The target was the putative HTH-type transcriptional regulator YvdT from Ruminiclostridium.

Target sequence: MPKNLTNVKEDILAVTRQMIKETGYSELNIRNIAARCGVATGTVYNYYSSKNQIIAEILLNEWNLMLRRVDQSTRHSAPRIDKLKIIYDELNNFMINVHGKWFQTHPVENTEEMNVSKLNEKRKLLRNQISEKVLALVQPAAEKKQHSREAVDISDIIAHVLISYSNEEAEFSRLKPALAALLEQLADASI

Starting minibinder sequence: MKAIKILEKEFFEESIKELSKFSDDKAQKYFKRLEKLIKAAYENGIGIWWNIFVLYIYLNGKIKI

All structures and outcomes described here were predicted by computation, and none was measured in an experiment.

## Round 1: L59G

L59G versus its parent, the starting design, was a tie in predicted binding. In binder helix 3, L59 had rested against target V108, whereas glycine only grazed target M114 and L119. Removing the whole side chain made little difference, which suggested that this loop contact contributed little. The parent was kept.

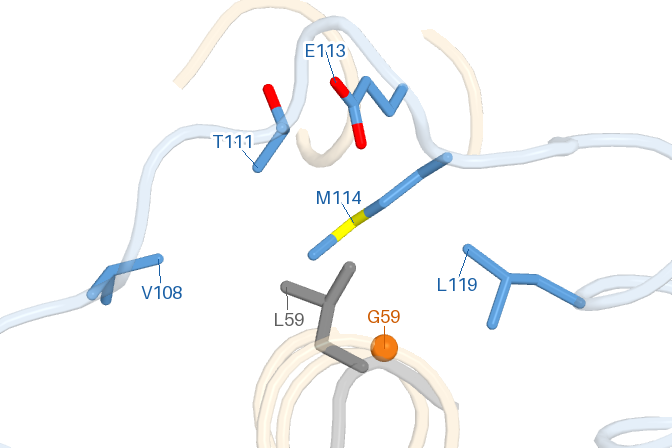
L59G, with the old side chain in gray, the new residue in orange, and target residues including V108, M114 and L119 in blue. Dashes in these pictures mark polar contacts in a single prediction; the text counts only contacts that most of the models share.

## Round 2: F22L

Honestly, the F22L mutant looked like an improvement in the predictions. In the loop after binder helix 1, phenylalanine had lain against target D153, I154 and I157. Leucine kept only I157, while neighboring binder K21 settled against target D153. A smaller hydrophobic side chain may have fitted more easily beside that aspartate, although binder F31 also lost contacts. F22L was carried forward.

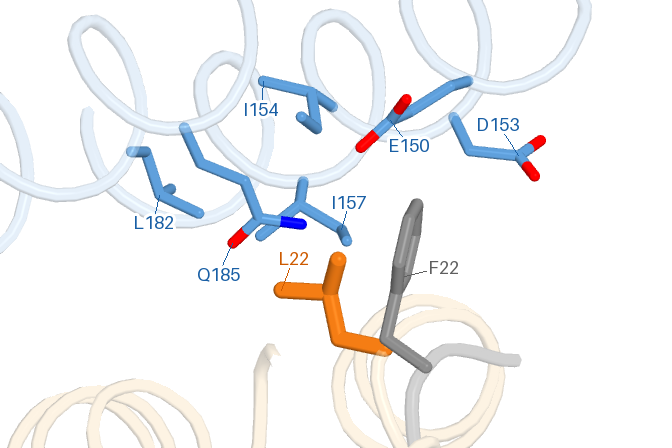
F22L beside target D153, I154 and I157.

## Round 3: G45S

As for G45S, the binder ended up with better predicted binding. Neither residue made a lasting target contact from this loop before binder helix 3, so the contacts did not explain the gain. Serine is less flexible than glycine and may have steadied the turn. The parent now carried F22L/G45S.

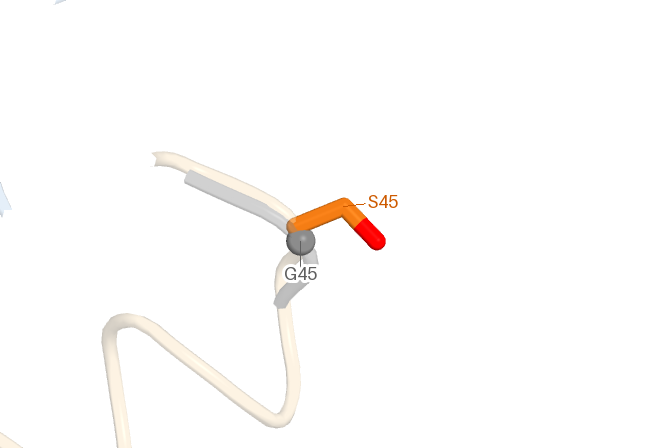
G45S, with no target residue near enough to be drawn.

## Round 4: F11Q

Our model suggested that F11Q greatly hindered recognition of the target. From binder helix 1, the phenylalanine ring had nestled among target R123, H160 and I163. Glutamine only brushed target R123, I163 and S164, and binder E14 lost its contact with target H160. A flexible, polar amide probably could not replace the broad nonpolar face of the ring. F11 stayed.

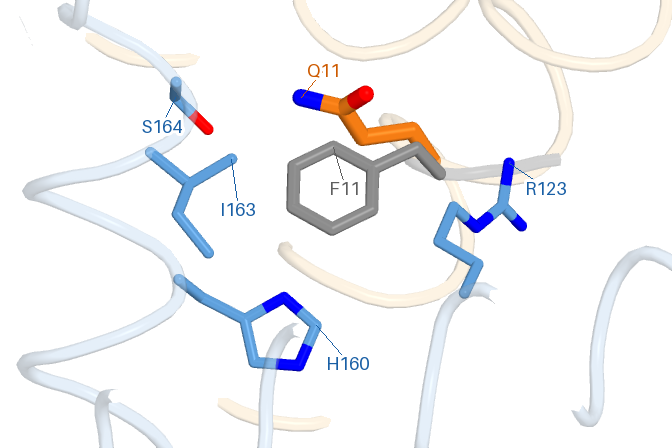
F11Q among target R123, H160, I163 and S164.

## Round 5: Y56V

The predicted binding outcome for Y56V, compared with the parent, was a wash. In binder helix 3, tyrosine had hydrogen-bonded to target N52 and touched target I55, A56, L59 and F103. Valine retained only A56 and F103, while binder N60 gained a hydrogen bond to the backbone of target Q53. Either that compensated, or the tyrosine mattered less than its reach implied. The parent was unchanged.

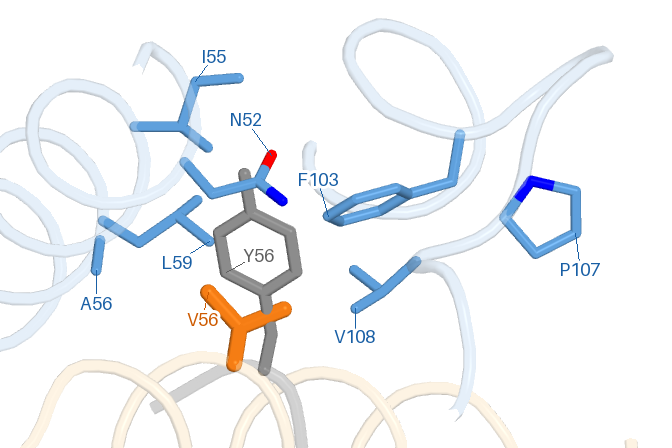
Y56V with target N52, I55, A56, L59 and F103.

## Round 6: I4R

When I4R was introduced, what we saw was much looser predicted binding. Neither side chain at this position in binder helix 1 consistently touched the target. Elsewhere, some contacts formed and others disappeared, including that between binder V54 and target L119. Replacing a hydrophobic residue with a charged one may have disturbed the binder's own packing, but the contacts left the cause open. I4 was retained.

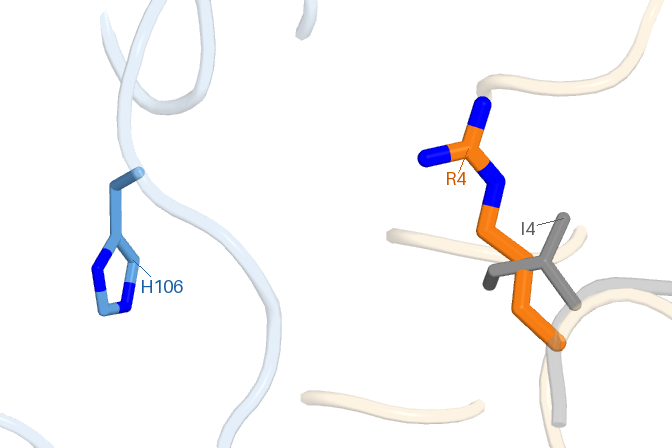
I4R shown with target H106.

## Round 7: K26L

For K26L versus the parent, the advantage in predicted binding went to the variant. Lysine in binder helix 2 had found no stable partner on the target, whereas leucine lay against target E150 and Q185. Both are polar, but their side chains have methylene groups that a leucine can cover, which plausibly extended the interface. Binder L19 also gained contact with target I157. The parent became F22L/G45S/K26L.

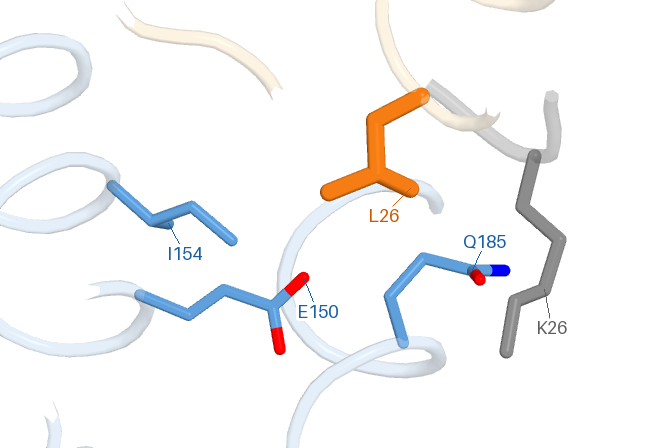
K26L beside target E150, I154 and Q185.

## Round 8: E18K

The E18K mutant looked, frankly, like a large step backward in predicted binding. In binder helix 1, glutamate had formed a salt bridge with target R127 and touched target H160, while sitting near the like charge of target D156. Lysine paired with target D153 and D156 instead, but brought its positive charge close to R127. That repulsion, or the rearrangement needed to reach the aspartates, may have outweighed the new salt bridges. The mutation was dropped.

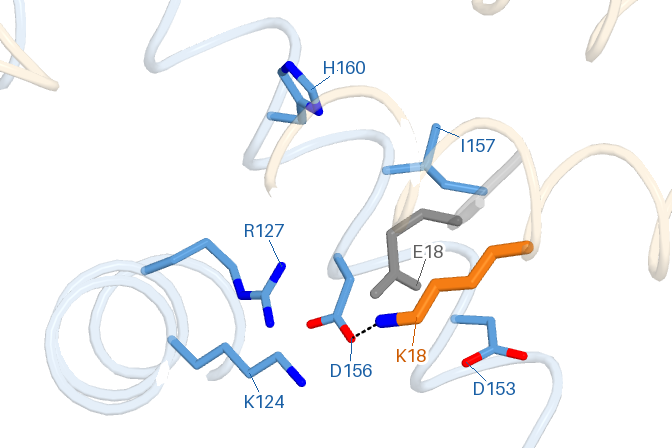
E18K among target R127, D153, D156, I157 and H160.

## Round 9: I57V

As for I57V, the binder was predicted to bind about as well as before. Both side chains reached target A56 and L60 from binder helix 3. Valine is one carbon smaller but still branched and hydrophobic, which apparently sufficed for this patch. The parent kept I57.

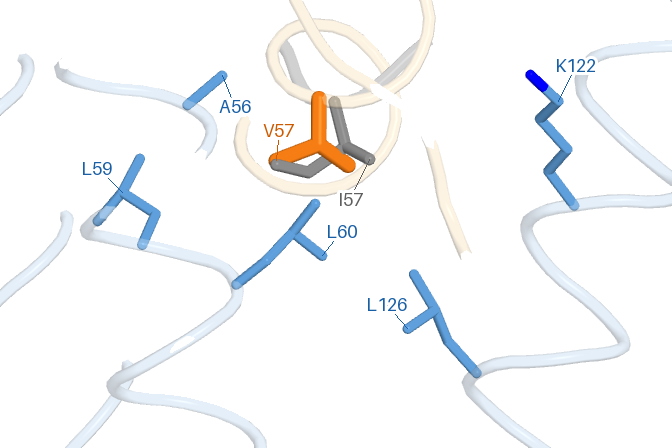
I57V with nearby target residues, including A56 and L60.

## Round 10: L59K

Our model suggested that L59K did not affect recognition of the target. In this parent, binder L59 leaned on target N110, and lysine instead hydrogen-bonded to target T111. With leucine, glycine and lysine each faring similarly in their comparisons, this position late in helix 3 seemed to have little side-chain preference. The parent stood.

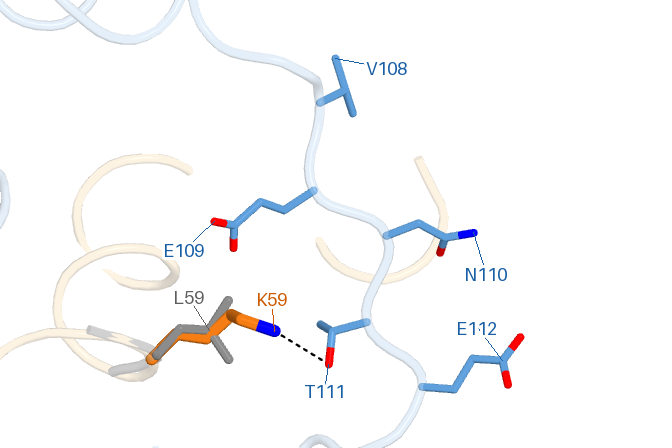
L59K alongside target V108, E109, N110, T111 and E112.

## Round 11: W50F

With the parent as the point of comparison, the computed binding outcome for W50F was a wash. Tryptophan in binder helix 3 had sat among target W63, M95, R123, L126, R127 and I163, and phenylalanine preserved all of these contacts except R127. The smaller aromatic ring appeared adequate for this largely hydrophobic pocket. W50 remained.

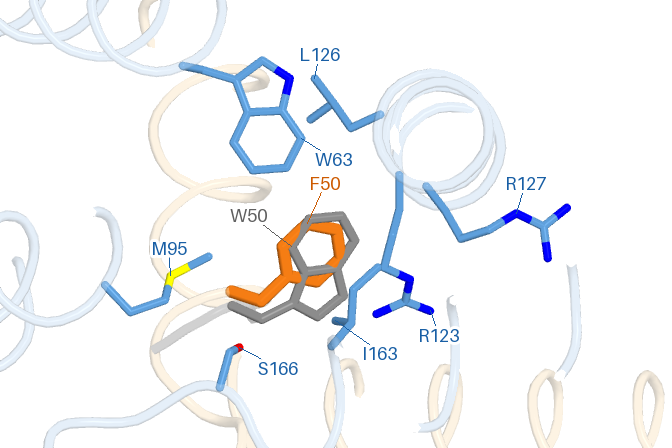
W50F among target W63, M95, R123, L126, R127 and I163.

## Round 12: N51Y

Introducing N51Y gave far looser binding in the model. Asparagine in binder helix 3 had only skimmed target R123, and tyrosine made no persistent target contact. Contacts shifted some distance away, with binder I6 leaving target M114 and binder Y30 no longer resting on target Q185. The bulky ring may have unsettled the binder's helices, though the local contacts could not establish this. N51 was kept.

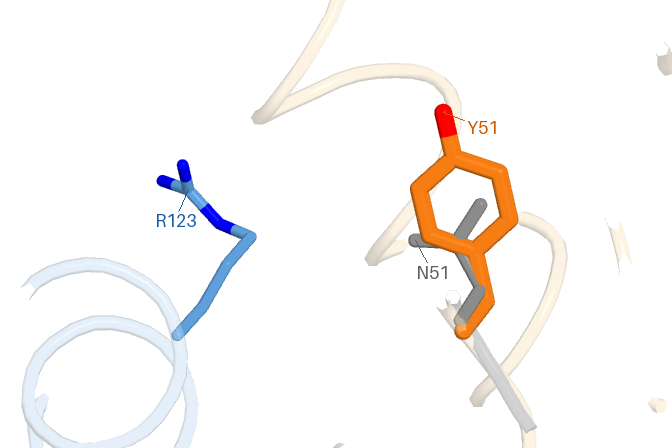
N51Y shown with target R123.

## Round 13: W49G

W49G versus the parent came out as a tie in modelled binding. Near the start of binder helix 3, tryptophan had covered target M95, H99 and F103, while glycine made only glancing contacts. Binder I48 and I52 picked up target H99 and V98, respectively, so neighbors may have made up for the missing ring. The mutation was not adopted.

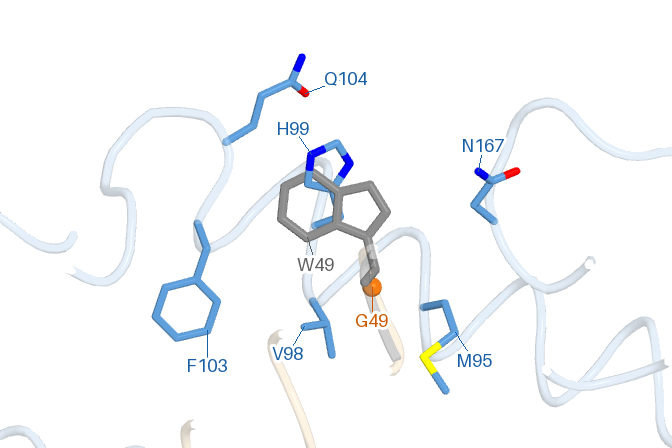
W49G beside target M95, V98, H99 and F103.

## Round 14: E18A

Honestly, the E18A mutant looked like a wash in the predictions. Alanine still touched target H160, but gave up both the salt bridge to target R127 and the unfavorable approach to target D156. The salt bridge therefore seemed dispensable, and the earlier loss with E18K more likely came from adding lysine than from removing glutamate. The parent retained E18.

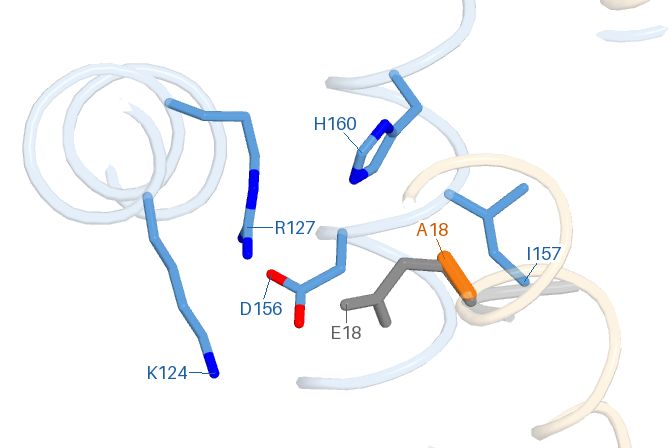
E18A with target R127, D156 and H160.

## Round 15: E10N

As for E10N, the binder ended up with about the same expected affinity. Glutamate and asparagine alike made only faint contact from binder helix 1 with target V116, N120 and R123. Despite the nearby arginine, the negative charge apparently added little. The parent was left as it was.

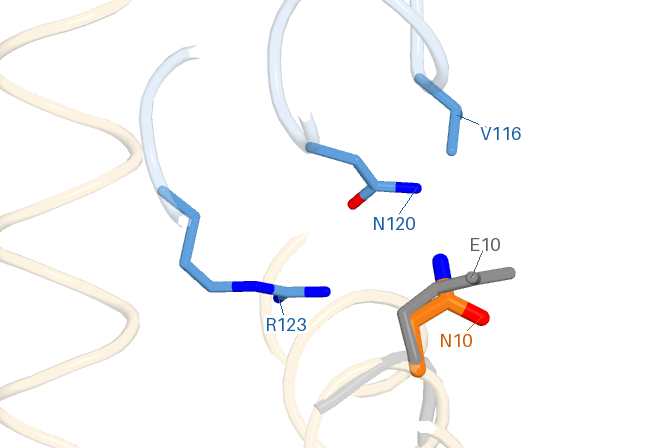
E10N near target V116, N120 and R123.

## Round 16: Y56R

Our model suggested that Y56R left recognition of the target essentially unchanged. Arginine gave up the tyrosine's contacts along the target helix bearing N52, including the hydrogen bond. It kept target F103, reached target P107 and hydrogen-bonded to target H99. Together with Y56V, this implied that the site could accommodate quite different side chains. Y56 stayed in the parent.

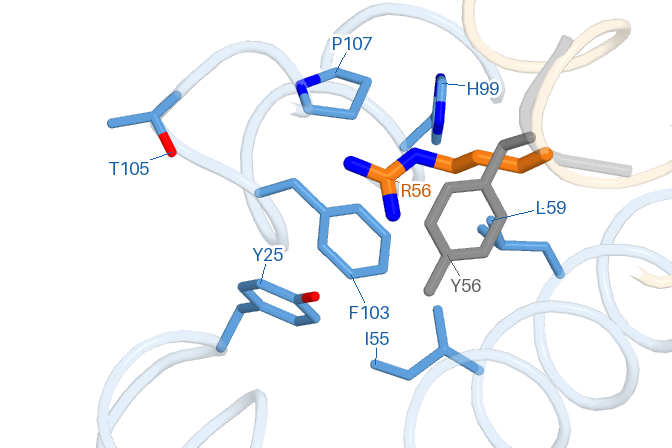
Y56R among target I55, L59, H99, F103 and P107.

## Round 17: V54L

The predicted binding outcome for V54L, relative to the parent, was a loss. Valine in the middle of binder helix 3 had fitted against target L119 and R123. Leucine kept both and added target K122, but binder W50 lost target R127 and binder I6 lost target M114. The longer side chain may have wedged the surfaces apart, so that a new local contact came at a cost elsewhere. V54 was retained.

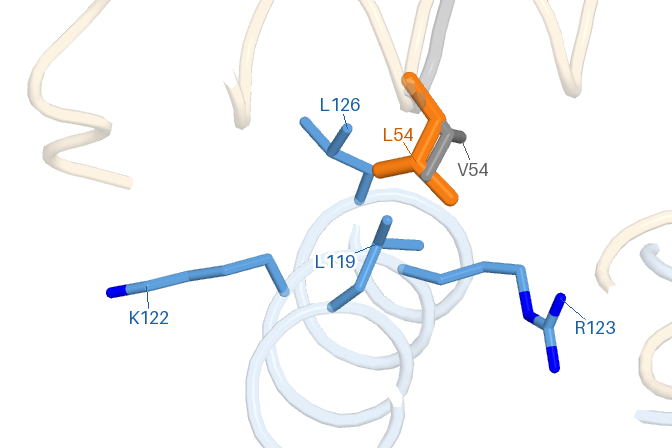
V54L beside target L119, K122, R123 and L126.

## The resulting design

The best design was F22L/K26L/G45S, which was predicted to bind far better than the starting design and had a confidently modelled interface.

Final sequence: MKAIKILEKEFFEESIKELSKLSDDLAQKYFKRLEKLIKAAYENSIGIWWNIFVLYIYLNGKIKI

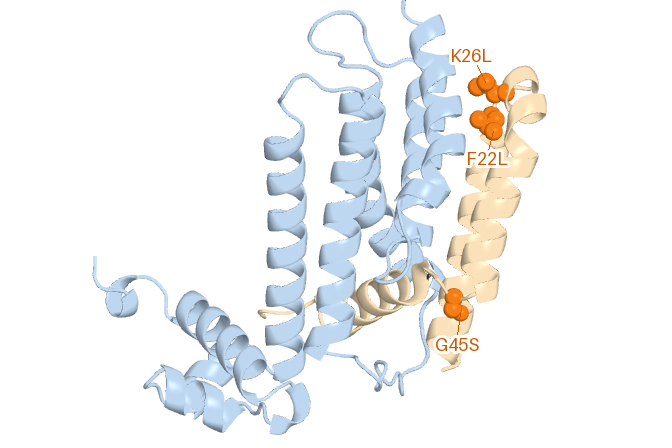
The whole final complex, with the target in pale blue, the binder in pale orange and the side chains changed by F22L/K26L/G45S as orange spheres.

## What the target wanted from a binder

The predictions favored a largely hydrophobic interface. Its clearest requirement was at binder position 11, where phenylalanine against target R123, H160 and I163 far outperformed glutamine. In binder helix 3, either tryptophan or phenylalanine at 50 suited the pocket around target W63 and M95, compact valine was preferred at 54, and isoleucine or valine served at 57. Binder F53, Y30 and L37 also lined the interface, but were not varied.

The predicted gains came from leucine at binder position 22 against target I157, leucine at 26 against target E150 and Q185, and serine in the loop at 45. Binder positions 10, 49, 56 and 59 tolerated the individual replacements tried, even where extensive contacts were lost, and 18 accepted alanine.

The changes to avoid, according to the predictions, were glutamine at binder position 11, lysine at 18 near target R127, and the extra bulk of leucine at 54. Arginine at 4 and tyrosine at 51 were also strongly disfavored, although those binder positions had little or no direct contact with the target.